Engineer: The starting design is a 90-residue minibinder: PDSSLVRRLREAFDAFFRAFDESYGDDGDGSPEYLRAKARLDALFREAGVPPSAQWLFVIAIDDPNADVADFADDFTEDQLAMMRAIRAL

Its target is the bacterial HTH-type transcriptional repressor AseR: MNRAERDKYETRTKVLKALAHPARLKLVDVLAEHEEVCVCDLTETIGMDMSTVSRHLTQLKNAGIVESDKRGQMVFYRLRVKCLKSLFGCIESVVKCNVDKQLNVLS

Co-folded model of the target and the binder:
């Protein structure tokens, strides 16, 4: 793999790594359902402490997946890339196939 | 700002972010390493006079390379803002 090709896949990997956590996947789902959500409400929904949720959101922001807007002591987040729902649909199809295989083995 | 406290906070943030990235699937029960790193950071926040209600904002200001410390001027004392700038410079 040449350097230009390696750089292309490394860039794609950076975005995928930002999604590769259960909490971050949940955060994206919540943000896909609402136009904009403050960190307080995201914290209540996720059930983690605010510093932990903020770190997750910053990882998503640095990858270009979400954007933020600080309004006084409140910070609001929104999804920049709405097509992620389609990607998650593909991932869920893989998960379903794996579950169906396991049920066939166990029966 | 207290250069010893600044350095210790920088190290604690780095340890917290590293342990955080290694944590997987836990909604508050994180790995022992994550819990130790978070407890260390929380202890240093107390030493720095950052109340629990503002600690998450401090985390955002350190974690986001594009954050502007001036945007946090209403949330922290001038000493805390100076500390924040010093931590970011390391």
């Amino acid at each position: 793999m040449n350097r230009a090709e390696r750089d292309k896949y490394e860039t794609r990997t950076k975005v995928l790594k930002a999604l590769a956590h259960p909490a971050r996947l949940k955060l994206v789902d919540v943000l896909a359902e609402h136009e904009e959500v403050c960190v307080c409400d995201l914290t209540e929904t996720i059930g983690m402490d605010m510093s932990t949720v903020s770190r997750h959101l910053t990882q998503l922001k640095n990858a270009g997946i979400v954007e933020s807007d600080k309004r006084g002591q409140m910070v609001f987040y929104r999804l920049r890339v709405k097509c992620l729902k389609s990607l998650f649909g593909c991932i869920e199809s893989v998960v379903k196939c794996n579950v169906d295989k396991q049920l066939n083995v166990l029966s | 700002p207290d250069s010893s406290l600044v350095r210790r906070l920088r190290e604690a943030f780095d340890a917290f972010f590293r342990a955080f990235d290694e944590s997987y699937g836990d909604d508050g029960d994180g790995s022992p390493e994550y819990l130790r790193a978070k407890a260390r950071l929380d202890a240093l926040f107390r030493e720095a006079g950052v109340p629990p209600s503002a600690q998450w904002l401090f985390v955002i200001a350190i974690d986001d390379p594009n954050a502007d410390v001036a945007d946090f001027a209403d949330d922290f004392t001038e000493d805390q803002l100076a500390m924040m700038r010093a931590i970011r410079a390391l």

How does the binder sit?

Analyst: Structures and binding changes alike come from computational predictions, not measurements. Residues are the binder's unless marked as the target's. Helix 1 lies against target R55, helix 2 reaches target D49 and T52, helix 3 covers target M50, S54 and V75, and helix 4 meets target K70.

Engineer: F17 packs against target R55, and P65 grazes target N62. What does F17G/P65Q do to the strength of the complex?

Analyst: It is predicted to strengthen it, and this becomes the working design. G17 hardly reaches target R55, but Q65 rests against target N62 with a backbone hydrogen bond. Removing proline may free the loop, though neither mutation is isolated.

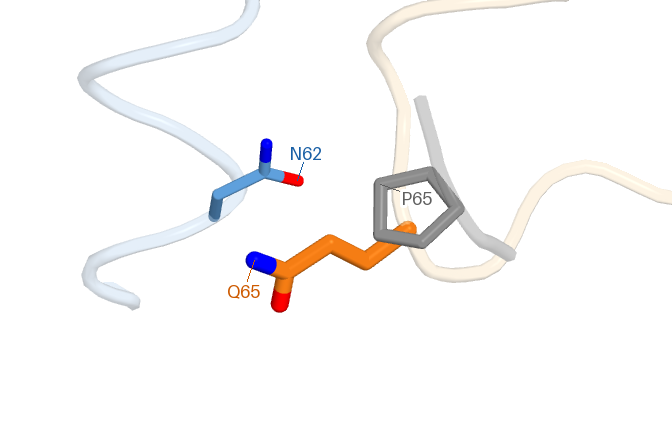
P65Q beside target N62, with the old side chain gray, the new one orange and target residues blue. Here and below, any dashes link polar atoms that lie close in one sampled model; the text goes by what most predictions agree on, which may be fewer bonds.

Engineer: D63 salt-bridges target R55 and contacts target T58 and N62. Does D63P reduce binding?

Analyst: Yes, predicted binding drops sharply, with no reliable placement. Proline removes the charge and probably distorts helix 3.

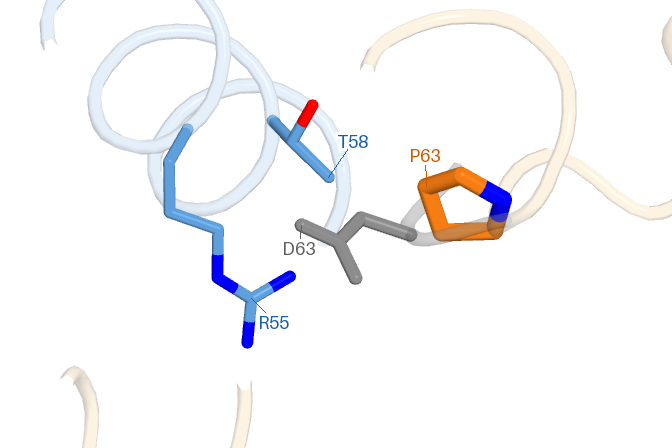
D63P with target R55 and T58.

Engineer: Y34 hydrogen-bonds to target T52. Any binding penalty from Y34F?

Analyst: None predicted, and no bonus either. F34 only brushes that threonine, so the hydroxyl seems dispensable. Y34 stays.

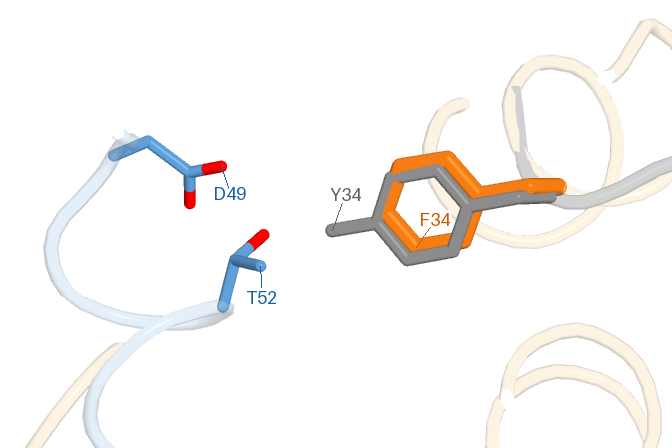
Y34F with target D49 and T52.

Engineer: D71 has a backbone hydrogen bond with target K70. What does D71W do to the complex?

Analyst: It weakens it in the model. The bond survives, so the contacts don't explain the loss.

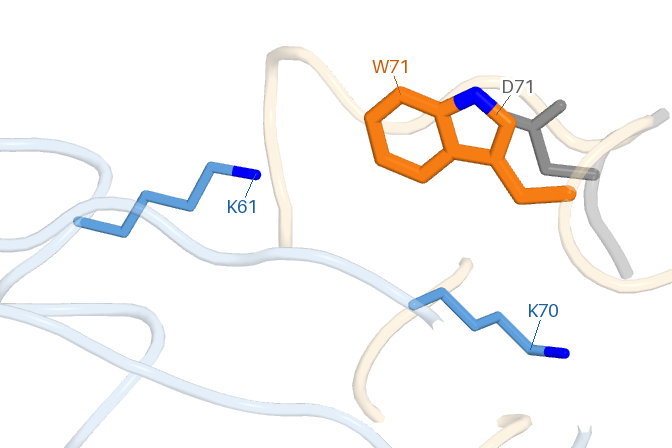
D71W with target K61 and K70.

Engineer: D26 has no lasting contact, while D64 salt-bridges target K61. Does D26N/D64H reduce binding?

Analyst: Yes, severely, by prediction. No dependable binding arrangement emerges. Losing the salt bridge is a plausible cause, but both positions change together.

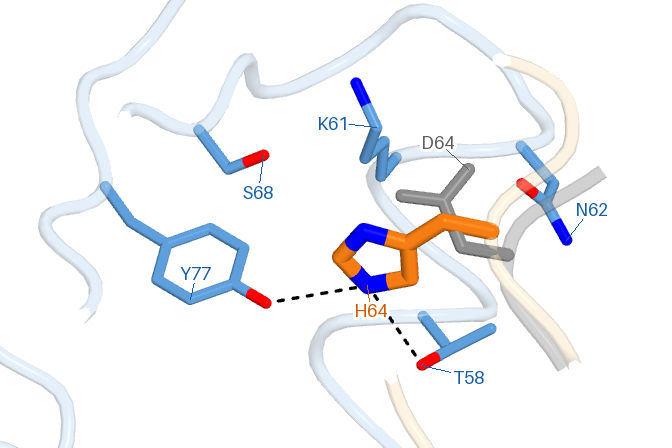
D64H with target T58, K61 and N62.

Engineer: F16 leans on target R55, and L57 skims target K70 and V75. Any penalty from F16I/L57F?

Analyst: No computed penalty or gain, so neither is kept. I16 holds the arginine contact and F57 packs against target K70, Q73 and V75, apparently to little net effect.

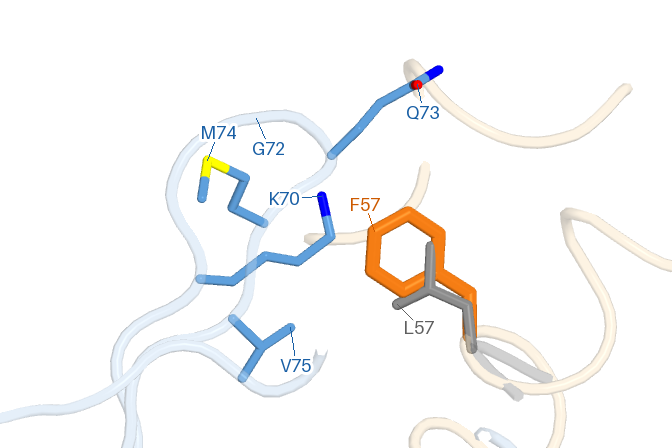
L57F with target K70, Q73 and V75.

Engineer: K38 now only grazes target D49 and T52, and D64 pairs with target K61. How does K38R/D64N affect the complex?

Analyst: It is predicted to weaken greatly, leaving the binder's position uncertain. Arginine preserves a charge while asparagine removes one, which casts suspicion on position 64 again.

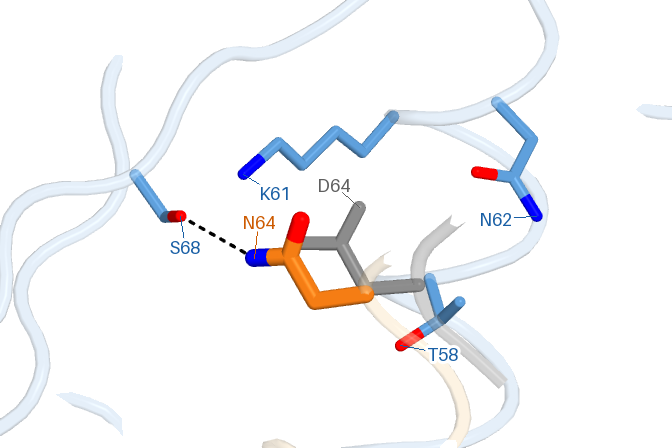
D64N with target T58, K61 and N62.

Engineer: F72 lies against target K70, which D75 salt-bridges. Does F72H/D75V reduce binding?

Analyst: Yes, modelled binding falls. H72 keeps the packing, but V75 cannot pair with the lysine, and D71 loses its backbone bond. D74 takes over the salt bridge, seemingly without making up the loss.

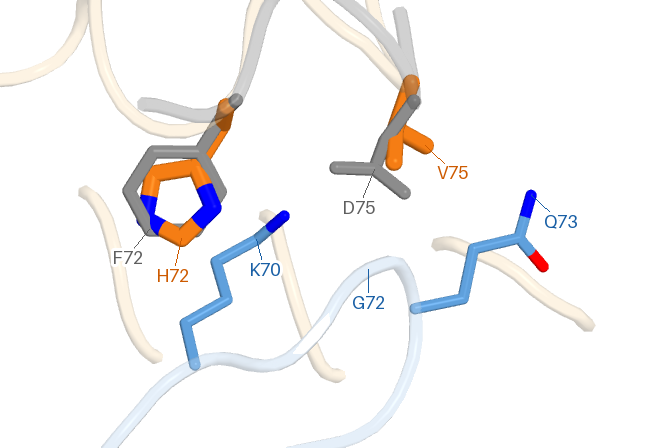
F72H/D75V with target K70 and Q73.

Engineer: W56 covers target V39, M50 and V75, and F72 meets target K70. Any penalty from W56H/F72Y?

Analyst: None; it's a predicted bonus, and both carry forward. H56 retains target M50 and hydrogen-bonds to the backbone of target Q73, Y72 retains target K70, and I60 gains target V75. A smaller ring at 56 may let helix 3 settle, though the tyrosine could also contribute.

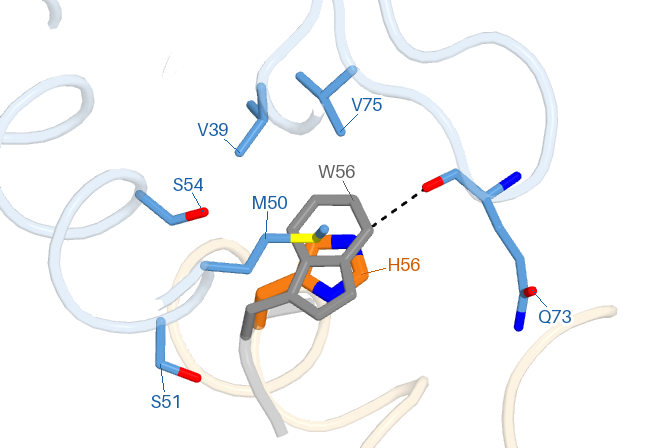
W56H with target V39, M50, Q73 and V75.

Engineer: With H56 on target M50 and Q73, and Y72 on target K70, what does H56L/Y72N do?

Analyst: It greatly weakens the modelled complex, and no trustworthy pose remains. Leucine's side chain cannot hydrogen-bond, and asparagine offers no ring to lie along the lysine. Either might matter.

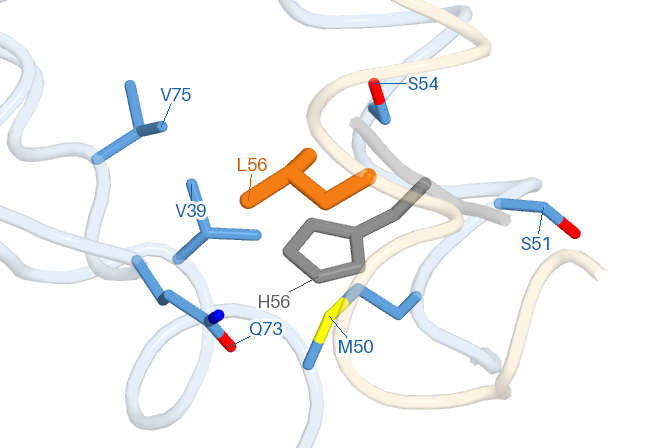
H56L with target M50 and Q73.

Engineer: G17 scarcely meets target R55, and I60 rests on target S54 and V75. Does G17D/I60K reduce binding?

Analyst: No, predicted binding holds, though the mutant isn't adopted. D17 salt-bridges target R55. K60 hydrogen-bonds to target S68 but approaches target K61, where repulsion may offset the gains.

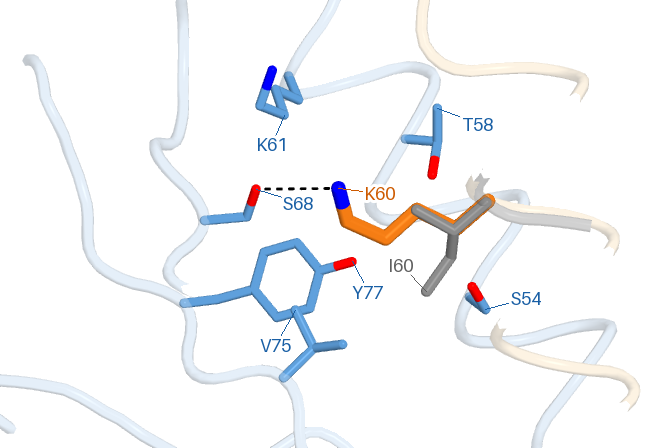
I60K with target K61, S68 and V75.

Engineer: F20 presses against the target's R55, H56 and Q59. Any penalty from F20V?

Analyst: None; the predicted bonus is large, and V20 joins the working design. It fits against the target's T52, R55 and H56 and makes a backbone hydrogen bond with target H21, while D21 gains a salt bridge to target R24. Less bulk probably lets helix 1 seat better.

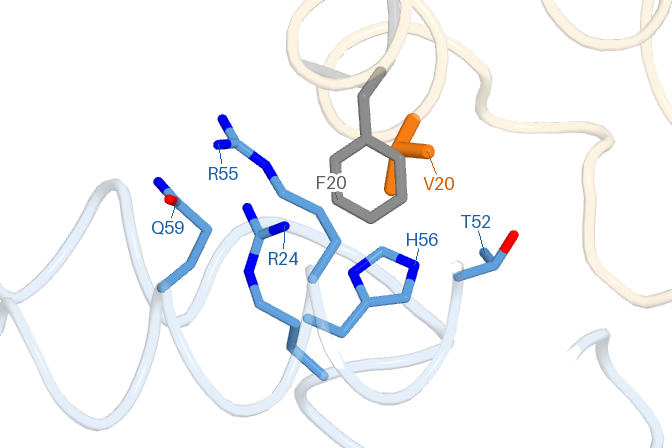
F20V with the target's R24, T52, R55 and H56.

Engineer: G17 still grazes target R55, and binder H56 touches target M50. What does G17F/H56Y do to the complex?

Analyst: Nothing notable in the prediction, so it is set aside. F17 packs against target R55, and Y56 adds target V39 and a bond to the backbone of target Q73. More contact need not improve a design.

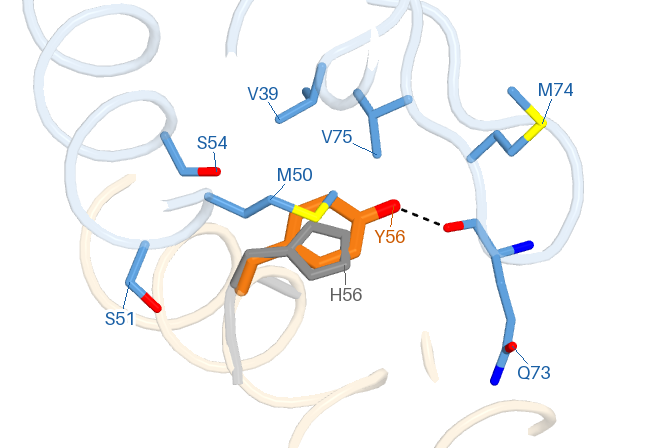
H56Y with target V39, M50 and Q73.

Engineer: F16 now sits on target S51 and T52, and binder H56 on target M50. Does F16A/H56W reduce binding?

Analyst: No, computed binding holds, and the working design stands. A16 largely leaves the interface, while W56 spreads over target V39, M50 and V75. The effects may cancel.

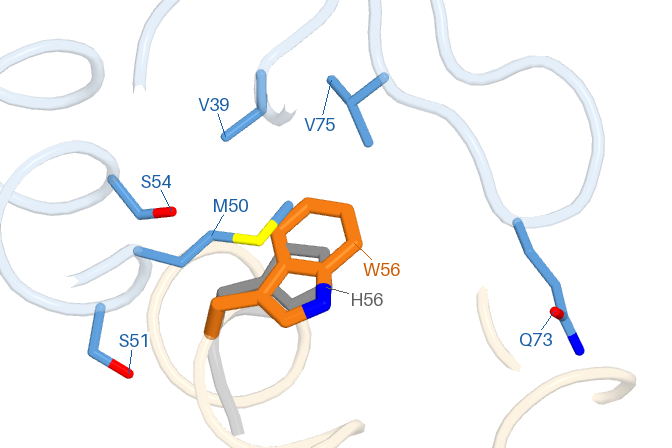
H56W with target V39, M50, S51 and V75.

Engineer: D21 salt-bridges target R24 and R55, and D71 has its backbone bond with target K70. Any penalty from D21L/D71S?

Analyst: Yes, a predicted penalty. L21 packs against the target's R55, H56 and Q59, and S71 hardly reaches target K70. Nonpolar packing may be a poor substitute for charge pairing, though the lost bond at 71 could also count.

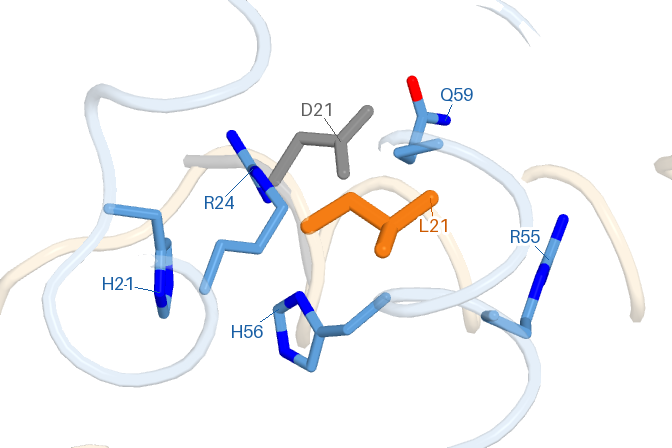
D21L with the target's R24, R55, H56 and Q59.

Engineer: Given that backbone bond with target K70, what does D71N alone do?

Analyst: Nothing notable to modelled strength, so D71 remains. The similarly sized asparagine keeps the bond, suggesting that charge is unnecessary here.

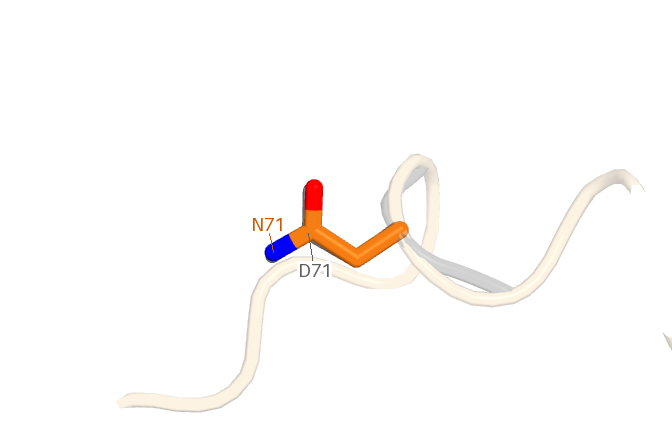
D71N, with no target residue near enough to draw.

Engineer: F16 contacts target S51 and T52, and V59 contacts target S51 and R55. Does F16L/V59N reduce binding?

Analyst: Yes, a steep drop is predicted. Both new residues merely brush target S51, and K38 loses its salt bridge to target D49. Since other mutants tolerate smaller residues at 16, a polar group at 59 is the likelier cause, though unproven.

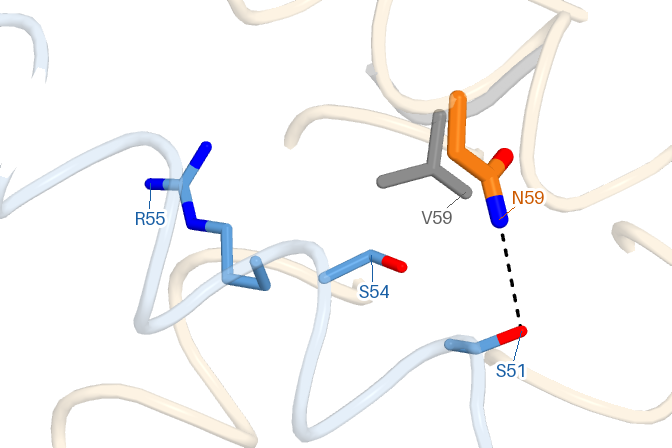
V59N with target S51, S54 and R55.

Engineer: D26 skims target M48, and D64 pairs with target K61. Any penalty from D26G/D64E?

Analyst: None expected, and no bonus, so neither is retained. G26 stays peripheral, while E64 preserves the salt bridge and reaches target T58. Charge seems to matter more than length at 64.

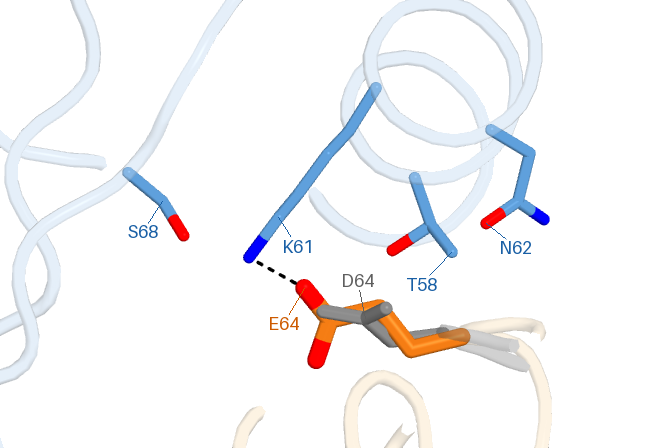
D64E with target T58 and K61.

Engineer: V20 contacts the target's H21, T52, R55 and H56, while binder H56 rests on target M50. What does V20Y/H56M do to the complex?

Analyst: It is predicted to weaken it greatly. Y20 hydrogen-bonds to target H56 and M56 touches target V39 and M50, but the bond from position 20 to target H21 disappears, as does D21's salt bridge to target R55. Renewed bulk at 20 may displace helix 1, although methionine could share the blame.

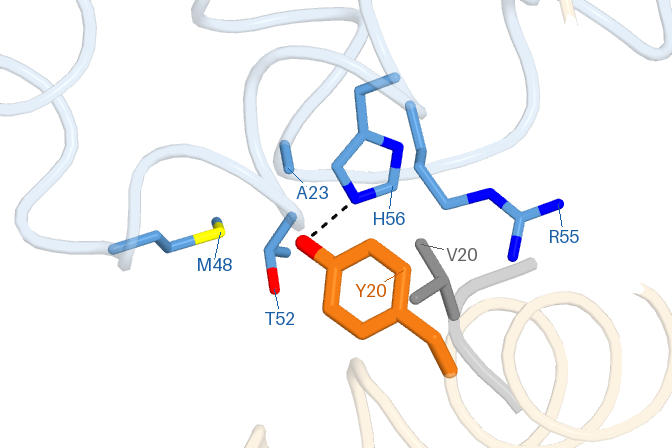
V20Y with the target's M48, T52, R55 and H56.

Engineer: Which design comes out best overall?

Analyst: The one carrying F17G/F20V/W56H/P65Q/F72Y, predicted to bind far better than the start, with a confidently modelled interface: PDSSLVRRLREAFDAFGRAVDESYGDDGDGSPEYLRAKARLDALFREAGVPPSAQHLFVIAIDDQNADVADYADDFTEDQLAMMRAIRAL

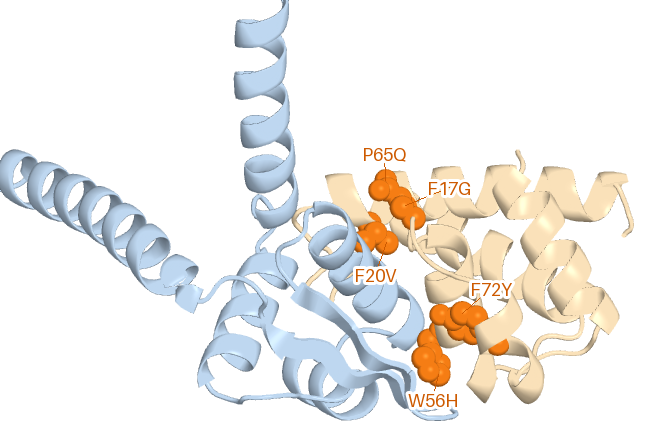
The final complex, with the target pale blue, the binder pale orange and side chains that differ from the start as orange spheres.

Engineer: So what does this target want from a binder?

Analyst: The predictions favor acids facing its basic residues: D21 at target R24 and R55, D63 at target R55, aspartate or glutamate at 64 for target K61, and D75 at target K70.

For packing, they favor compact valine at 20, the clearest single gain, and probably a nonpolar residue at 59 and an aromatic at 72. Histidine at 56 and glutamine at 65 belong to improved pairs, and larger aromatics at 56 also appear tolerated. Positions 16, 17 and 34 seem more forgiving.

They argue against bulky rings at 20 or 71, proline at 63, and removing the salt-bridging acids, though much of the evidence on those acids comes from paired mutations.